# Designing a minibinder for archaeal SepF

The target is the cell division protein SepF from Archaea.

Target sequence: MFYFRITFKITFTENILGVFNLRGDALMAFLEKVLKREEGIDVEEFLNNLDADDESIYEDADAFVKPMTLMSTEDTDAVLNEAKQGNIVLLNIGDLSKRNAIKLKELVTKVKSDIEEIDGDIARISADQVLVTPSKVKIIKKKEAQ

Starting binder: SNLLAFLIQLAIILALELAKEKAKKKGKDKDKKKRKYTAEVTIWYDKDGNPIIVIVRLYNKKGNLVSKVTLYYDVKKGPLTIQLELIDEQ

Structure prediction before any mutation:
Amino acid sequence: MFYFRITFKITFTENILGVFNLRGDALMAFLEKVLKREEGIDVEEFLNNLDADDESIYEDADAFVKPMTLMSTEDTDAVLNEAKQGNIVLLNIGDLSKRNAIKLKELVTKVKSDIEEIDGDIARISADQVLVTPSKVKIIKKKEAQ
Amino acid sequence: SNLLAFLIQLAIILALELAKEKAKKKGKDKDKKKRKYTAEVTIWYDKDGNPIIVIVRLYNKKGNLVSKVTLYYDVKKGPLTIQLELIDEQ
């Protein structure tokens, strides 16, 4: 079956990305300008091919990415609550890892246990950051080819 | 459209976090607030116009690829799959 693709580039400084999460409409406006020069897509045919059983796909699109910090047991409970609501958490462990590695291991073990119980996923993506996902969101870490 | 914006933002955020980790390991932490990146975003759509794959390749100022994130969005109610790739810089 036919598939199509779009490629575009965005240049930014590292610090500006931190406010990026509320600018989906700006990205969509930019994307729409890029797409204007594409071949005509039959919008009525596209809309007619969207069945009610496809609606659940778009409900995952309401998920948010929330930065959080892990310092205490109360933080582990907050992370679990966000994941139960369908949100993805970027969990900062950098401060705790420098202060108390034993407590960090204890708290990360609790987060992992809690998240696995709801069929979520968890992966360390950097020295300072852990990615926590709700159910139906899976993480694959892949080392690049040599 | 809300789905696409979310997928793009997610992929860019994750690609940046991977790039920051790589920069730290190379001892370039002294001027991290001024690091500049270019994200090359590729979106694959199915026949119904749904985004099914979002690929973000992140390049540093020198033009070297530093991280890659691929999001697979399974239209058959499968999980969203987040694939993270850390790229060794030449």
């Amino acid at each position: 079956m036919f598939y199509f693709r779009i490629t575009f580039k965005i240049t930014f400084t590292e610090n500006i990305l931190g406010v990026f999460n509320l600018r989906g409409d700006a990205l969509m406006a930019f994307l729409e300008k890029v797409l204007k020069r594409e071949e005509g897509i039959d919008v009525e045919e596209f809309l007619n091919n969207l069945d009610a059983d496809d609606e659940s796909i778009y409900e995952d699109a309401d998920a948010f990415v929330k930065p959080m910090t892990l310092m205490s047991t109360e933080d582990t409970d907050a992370v679990l609550n966000e994941a139960k609501q369908g949100n993805i958490v970027l969990l900062n462990i950098g401060d705790l890892s420098k202060r108390n590695a034993i407590k960090l291991k204890e708290l990360v073990t609790k987060v992992k246990s809690d998240i696995e119980e709801i069929d979520g996923d968890i992966a360390r993506i950097s020295a300072d950051q852990v990615l926590v996902t709700p159910s139906k969101v899976k993480i694959i870490k892949k080392k690049e080819a040599q | 459209s809300n789905l696409l914006a979310f997928l793009i933002q997610l992929a860019i955020i994750l690609a940046l976090e991977l790039a920051k980790e790589k920069a730290k390991k190379k001892g370039k932490d002294k001027d991290k607030k001024k690091r500049k990146y270019t994200a090359e975003v590729t979106i694959w759509y199915d026949k119904d116009g749904n985004p099914i794959i979002v690929i973000v390749r992140l390049y540093n100022k020198k033009g070297n690829l530093v991280s890659k994130v691929t999001l697979y969005y399974d239209v058959k109610k499968g999980p969203l799959t987040i694939q993270l790739e850390l790229i060794d810089e030449q």

Every structure here is modelled, and every verdict on binding is a computed prediction, not a measurement.

Design 1. The starting binder is the current lead. Its helix residue Lys20 lies against target Glu14, while Leu84, in its fourth strand, touches target Ile125 and pairs with the backbone of Ile140 and Lys142. What consequence does p.Lys20Glu/p.Leu84Phe have for binding? Prediction: Binding becomes much weaker. Binder Glu20 puts a negative charge beside target Glu14, and Phe84 reaches target Lys141 but loses the hydrogen bonding to Ile140. Repulsion and disturbed strand pairing may both contribute.

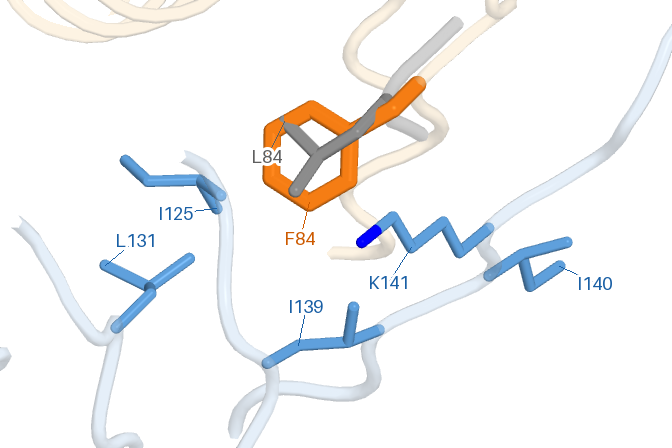
Position 84 in p.Leu84Phe, with the old side chain gray, the new one orange, and target residues including Ile125, Ile140 and Lys141 blue. Dashes in these pictures mark polar contacts in a single prediction; the description keeps to bonds found in a majority of the models.

Design 2. The binder's helix residue Glu21 touches target Ser126 and Ala127, hydrogen-bonding to the latter's backbone. Its fourth-strand Leu80 rests on target Val137. Is binding better after p.Glu21Asp/p.Leu80Ile, or not? Prediction: No, it is far worse. Binder Asp21 keeps only Ser126, and Ile80 retains its backbone pairing but leaves Val137. A shorter acid and a differently branched hydrophobe probably reach their partners less well.

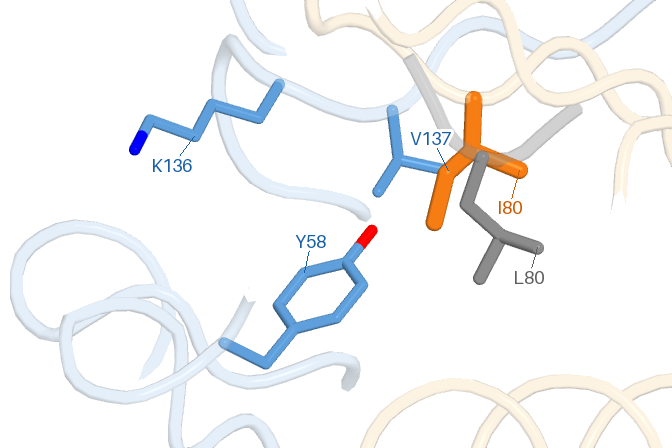
The change p.Leu80Ile beside target Lys136 and Val137.

Design 3. On the binder's helix, Leu16 meets target Phe12, Glu14 and Leu17, and Glu21 hydrogen-bonds to target Ala127. Briefly: p.Leu16Tyr/p.Glu21Met and binding? Prediction: Severely impaired. The complex cannot be modelled with confidence, so the new contacts are unknown. Tyrosine may fit the leucine site poorly, and methionine lacks glutamate's strong hydrogen-bond acceptors.

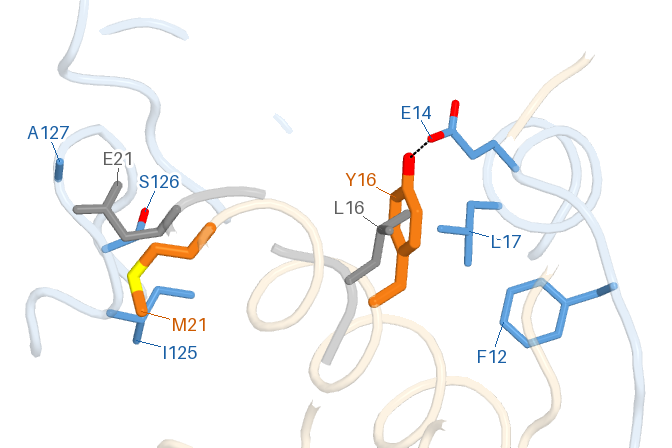
The changes p.Leu16Tyr/p.Glu21Met near target Phe12, Glu14, Leu17, Ser126 and Ala127.

Design 4. The binder's helix residue Leu10 nestles against target Val65 and Ile88, whereas its loop residue Asp48 has no lasting partner. True or false: relative to the current lead, p.Leu10Met/p.Asp48Val would favor binding. Prediction: False; it would strongly disfavor binding. No reliable arrangement emerges. Flexible methionine may fill this hydrophobic patch less snugly, though the loop change could also matter.

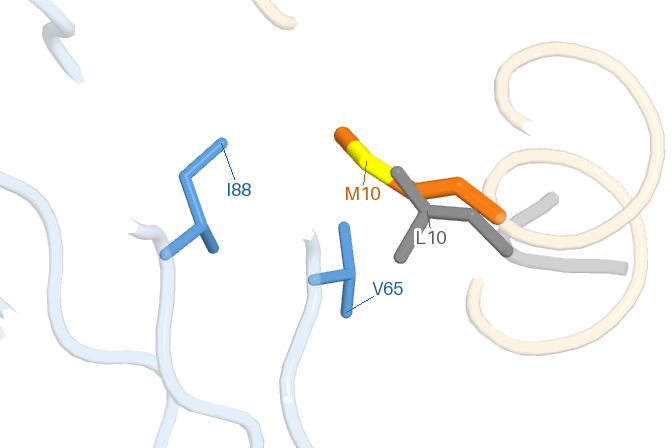
The change p.Leu10Met beside target Val65 and Ile88.

Design 5. Glu17, on the binder's helix, contacts target Ile125 and Gln129. Ile43, in its first strand, pairs with the backbone of target Ile6. Is p.Glu17Asn/p.Ile43Trp an upgrade or a downgrade for binding? Prediction: A large downgrade. Binder Trp43 adds side-chain contact with target Ile6 and Phe8, but Asn17 only grazes its neighbors, and Leu10 loses target Val65. Asparagine may be too short, or tryptophan's bulk may shift the fit.

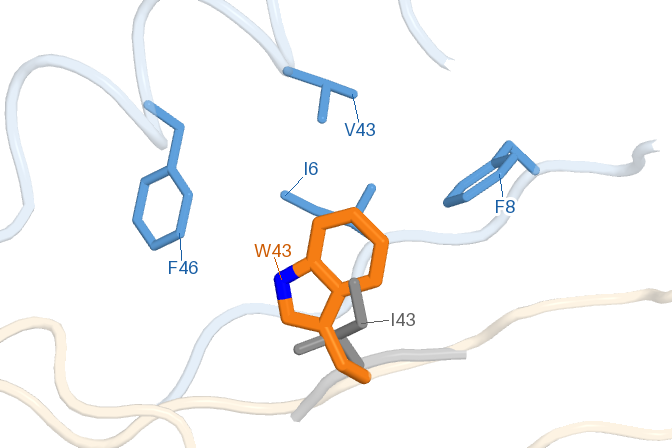
The change p.Ile43Trp near target Ile6 and Phe8, with the old binder laid onto the new pose.

Design 6. Binder Glu21 touches target Ser126 and Ala127. Near the binder's end, Asp88 makes a backbone hydrogen bond to target Glu144, despite their like charges. What does p.Glu21Asp/p.Asp88Ile do to binding? Prediction: Binding becomes weaker. Binder Asp21 keeps the hydrogen bond to Ala127 this time, though it fits less closely there. Binder Ile88 touches target Ala145, shedding both the repulsion and the bond to Glu144. Charge relief apparently does not offset the losses.

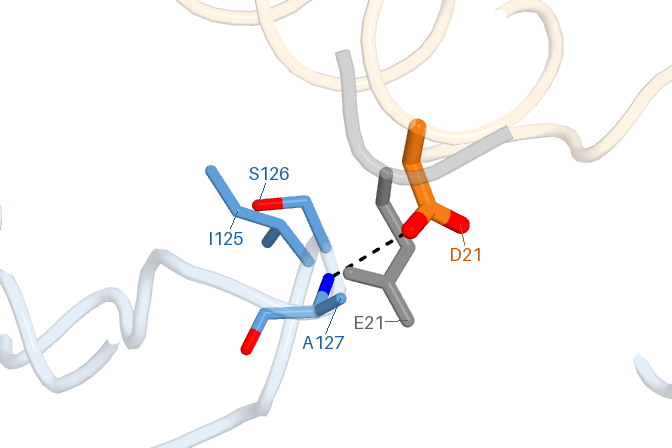
The change p.Glu21Asp beside target Ile125, Ser126 and Ala127.

Design 7. Binder Ser1 only brushes target Met28, while first-strand Val41 pairs with target Phe8 and leans on its side chain. Does binding get better after p.Ser1Leu/p.Val41Gln? Prediction: No, it gets much worse. The model finds no dependable placement. The likelier cause is polar glutamine replacing a strand-favoring hydrophobe next to an aromatic ring.

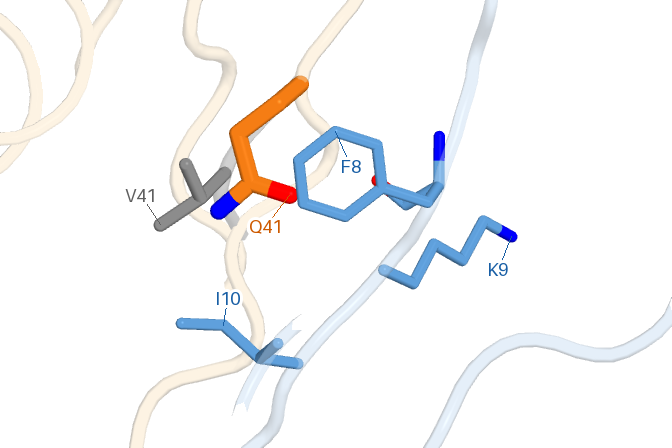
The change p.Val41Gln beside target Phe8, Lys9 and Ile10.

Design 8. In the binder's fourth strand, Ile82 touches target Val137 and Leu84 touches target Ile125, and both pair with the target's backbone. Briefly: p.Ile82Met/p.Leu84Glu and binding? Prediction: Greatly impaired. The binder's position becomes uncertain. Placing a charge against Ile125 is probably costly, and methionine may support the strand less well than isoleucine.

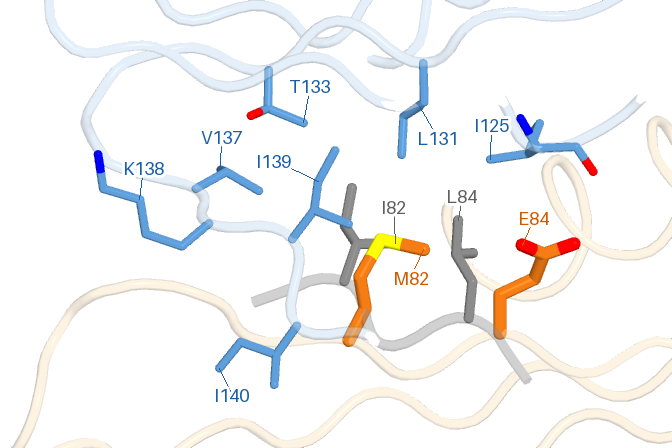
The changes p.Ile82Met/p.Leu84Glu among target Ile125, Leu131, Val137 and Ile140.

Design 9. The binder's first-strand Thr42 touches target Arg5 and hydrogen-bonds to Thr7. Its fourth-strand Glu85 skims target Lys142 and Glu144. True or false: p.Thr42His/p.Glu85Gln would favor binding. Prediction: False; binding would suffer heavily. No trustworthy complex results. Histidine may not reproduce threonine's compact hydrogen bond, but the effect of neutralizing position 85 cannot be separated out.

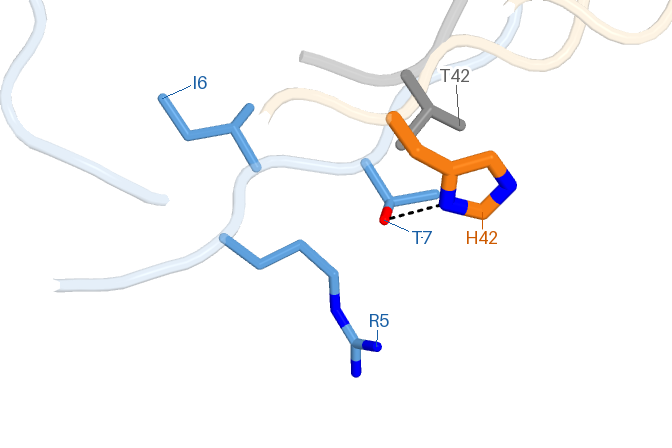
The change p.Thr42His beside target Arg5, Ile6 and Thr7.

Design 10. Binder Leu10 spans target Val65 and Ile88, and binder Glu85 sits loosely by target Lys142 and Glu144. Is p.Leu10Ile/p.Glu85Gln an upgrade or a downgrade? Prediction: A steep downgrade. Binder Ile10 keeps Val65 but loses Ile88, Gln85 hardly reaches Lys142, and Leu18 picks up target Ile125. Together with design 4, this suggests that leucine's shape matters at position 10, although p.Glu85Gln also features in another poorly ranked design.

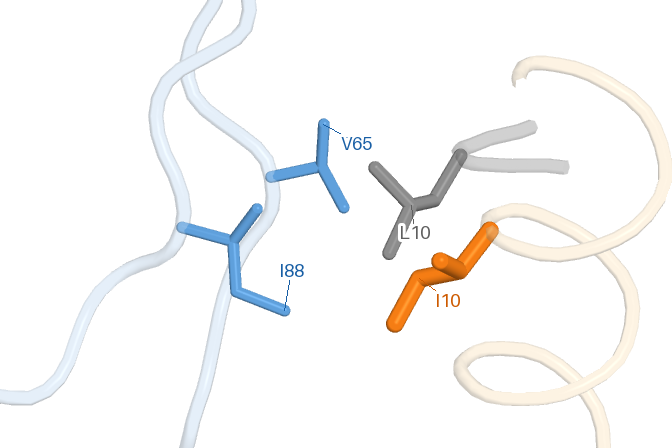
The change p.Leu10Ile beside target Val65 and Ile88.

Design 11. Binder Glu17 lies against target Ile125 and Gln129, and first-strand Glu40 against target Thr7 and Lys9. What consequence does p.Glu17Asp/p.Glu40Arg have for binding? Prediction: Binding becomes far weaker. The model cannot settle on an interface. Aspartate may fall short, as asparagine seems to, and arginine would bring positive charge toward target Lys9.

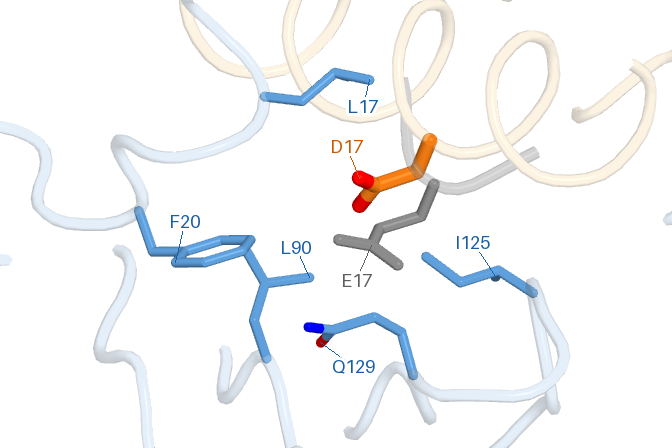
The change p.Glu17Asp among target Leu17, Leu90, Ile125 and Gln129.

Design 12. Binder Glu40 touches target Thr7 and Lys9. Binder Leu80 touches target Val137 and pairs with the backbone of Lys136 and Lys138. Is binding better after p.Glu40Gln/p.Leu80Phe, or not? Prediction: No, it is much worse. Binder Gln40 loses Lys9, while Phe80 gains target Ile88 but gives up pairing with Lys136. An acid probably suits the site beside Lys9, and the ring may displace the strand's end.

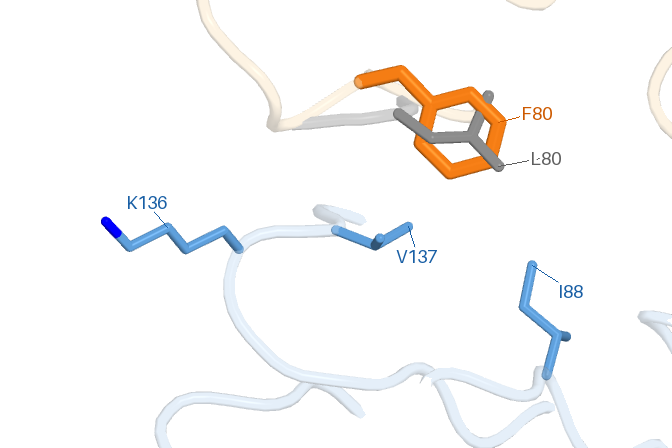
The change p.Leu80Phe near target Ile88, Lys136 and Val137.

Design 13. Binder Glu17 meets target Ile125 and Gln129, and first-strand Tyr45 covers target Phe4 and Ile6. Briefly: p.Glu17Phe/p.Tyr45Leu and binding? Prediction: Badly impaired. Binder Phe17 adds target Leu17 and Leu90, but Leu45 retains only its backbone pairing with Phe4, and binder Lys20 loses target Glu14. The missing aromatic cover at position 45 may outweigh the gains, or position 17 may need its acid.

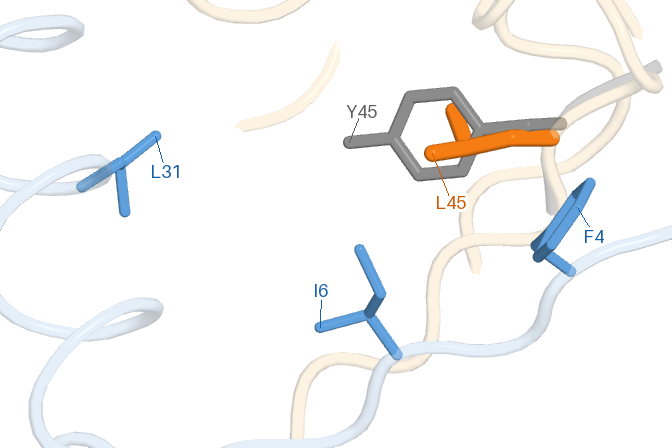
The change p.Tyr45Leu near target Phe4, Ile6 and Leu31.

Design 14. Binder Val41 rests on target Phe8, and fourth-strand Gln83 touches target Ile140 and Lys142. True or false: p.Val41Ile/p.Gln83Glu would favor binding. Prediction: True. This becomes the current lead, and both changes carry forward. Binder Ile41 keeps Phe8 and extends to target Ile10, while Glu83 keeps the same neighbors. Unlike the glutamine of design 7, isoleucine adds hydrophobic bulk with a strand-friendly shape. The new acid may also complement Lys142, so either change could be responsible.

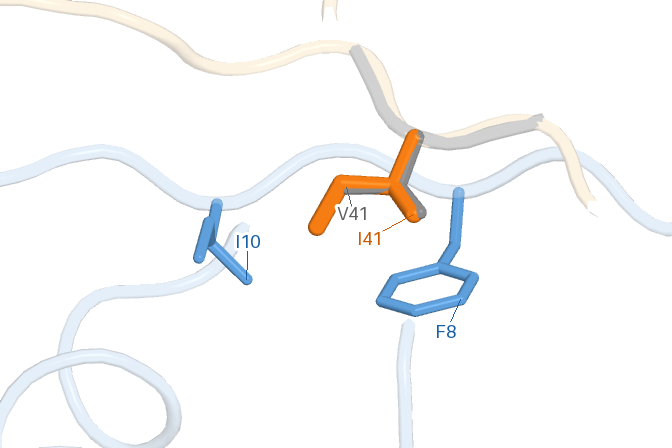
The change p.Val41Ile beside target Phe8 and Ile10, with the old binder laid onto the new pose.

Design 15. In the current lead, helix residue Ile13 touches target Phe20, and Glu85 forms a salt bridge with target Lys142 while lying near Glu144. Is p.Ile13Ala/p.Glu85Asp an upgrade or a downgrade? Prediction: Neither; it is roughly a sideways move, and the current lead stays. Binder Ala13 has no steady partner and Asp85 loses the salt bridge, but Leu86 gains backbone pairing with target Lys142. That pairing and reduced repulsion from Glu144 may balance the losses.

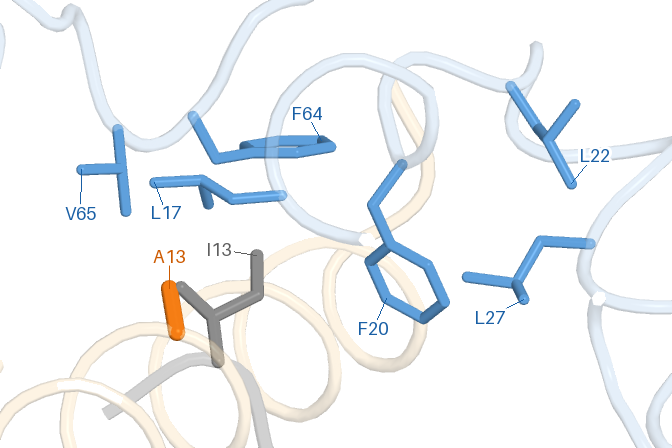
The change p.Ile13Ala near target Phe20, Phe64 and Val65.

Design 16. On the binder's helix, Leu14 touches target Leu131, and Leu16 touches target Phe12 and Leu17. What does p.Leu14Tyr/p.Leu16Met do to binding? Prediction: Binding weakens sharply. The modelled placement is too uncertain to read contacts from. These hydrophobic sites may prefer leucine's shape, consistent with design 3, though neither change is tested alone.

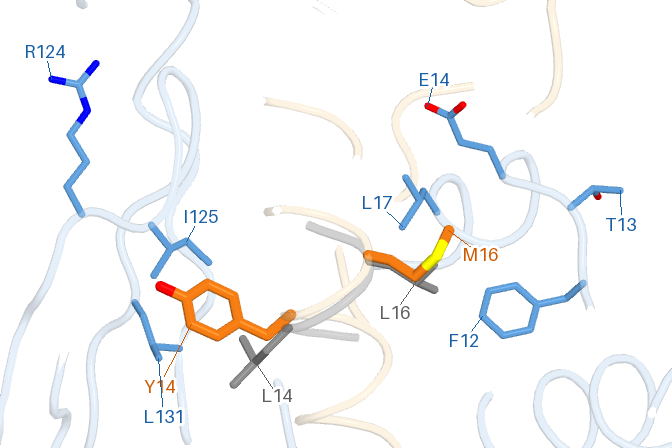
The changes p.Leu14Tyr/p.Leu16Met near target Phe12, Leu17 and Leu131, with the variant laid onto the earlier design's pose.

Design 17. The binder's first-strand Thr38 touches target Lys9 and hydrogen-bonds to Thr11, while its Leu80 sits on target Val137. Does binding get better after p.Thr38Tyr/p.Leu80Tyr? Prediction: No, it gets far worse. Binder Tyr38 touches Thr11 without the hydrogen bond, and Tyr80 loses both Val137 and the pairing with target Lys136. Like phenylalanine at position 80, tyrosine appears to unsettle the strand's end.

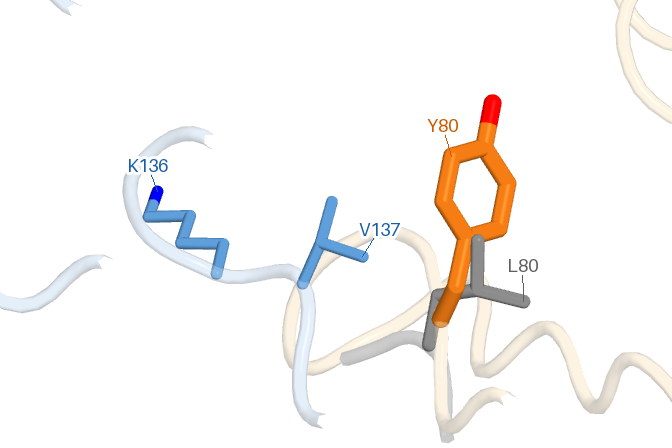
The change p.Leu80Tyr beside target Lys136 and Val137.

Design 18. Binder Thr38 hydrogen-bonds to target Thr11, and fourth-strand Thr81 lies against target Ile140. Briefly: p.Thr38Asn/p.Thr81Tyr and binding? Prediction: Impaired. The binder docks differently, with Asn38 grazing target Lys136 and Tyr81 against target Lys9. The threonines may help set the strand alignment, but the contacts do not explain the move.

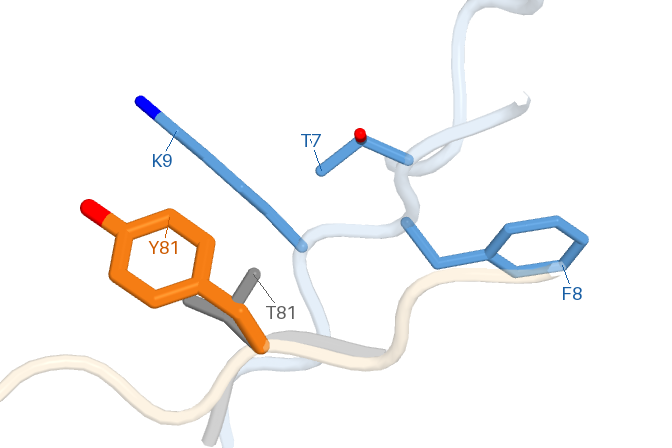
The change p.Thr81Tyr near target Thr7, Phe8 and Lys9, with the old binder laid onto the new pose.

Design 19. Pro79, in the binder's fourth strand, only brushes target Lys136, and Leu86, in the following loop, scarcely reaches target Glu144. True or false: p.Pro79Lys/p.Leu86Phe would favor binding. Prediction: True. Both changes are kept in the new current lead. Binder Lys79 remains peripheral, while Phe86 settles against target Ile125 and Lys141 and pairs with the backbone of Lys142. Binder Glu17 also gains target Leu90. The ring plausibly anchors the strand's end, although removing proline could help too.

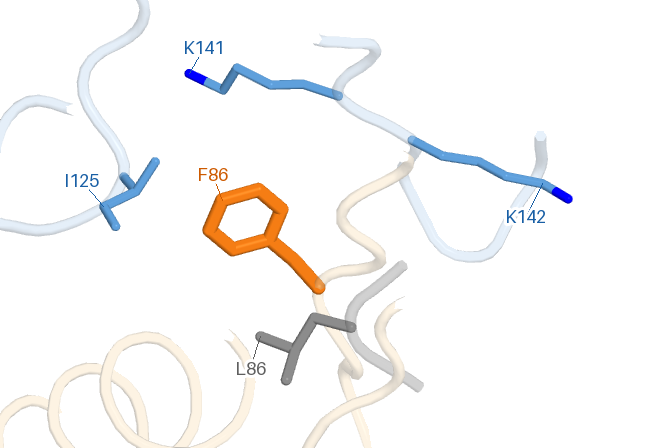
The change p.Leu86Phe beside target Ile125, Lys141 and Lys142.

Design 19 is the best overall, carrying p.Val41Ile/p.Pro79Lys/p.Gln83Glu/p.Leu86Phe. Its interface is modelled with confidence, and it is predicted to bind far better than the starting binder.

Final binder: SNLLAFLIQLAIILALELAKEKAKKKGKDKDKKKRKYTAEITIWYDKDGNPIIVIVRLYNKKGNLVSKVTLYYDVKKGKLTIELEFIDEQ

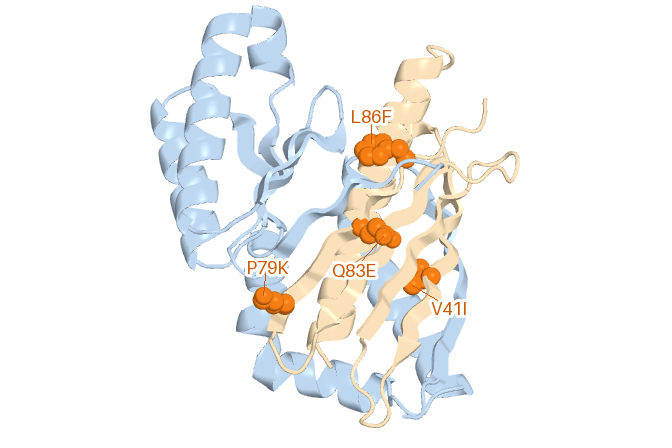
The final complex, with the target pale blue, the binder pale orange, and side chains that differ from the start as orange spheres.

The predictions favor a binder that pairs its strands with two stretches of the target, Phe4 to Phe12 and Lys136 to Lys142, and lays a helix across the nearby hydrophobic surface. Because changes come in pairs, preferences at single positions remain inferences.

Along the binder's first strand, the favored residues are isoleucine at 41 for target Phe8 and Ile10, an aromatic at 45 for Phe4 and Ile6, threonines at 38 and 42 to hydrogen-bond with Thr11 and Thr7, and an acid at 40 beside Lys9. The fourth strand does best with Leu80, Ile82 and Leu84 against target Val137 and Ile125, an acid at 83 near Lys142, and phenylalanine at 86 against Ile125 and Lys141. On the helix, the predictions favor leucines at 10, 14 and 16, full-length glutamates at 17 and 21, and lysine at 20 facing target Glu14.

They disfavor polar or charged side chains at binder positions 41 and 84, rings at 80 and 84, shortened side chains at 17 and 21, and an acid at 20. Extra side-chain contact does not appear to pay when backbone pairing is lost to gain it.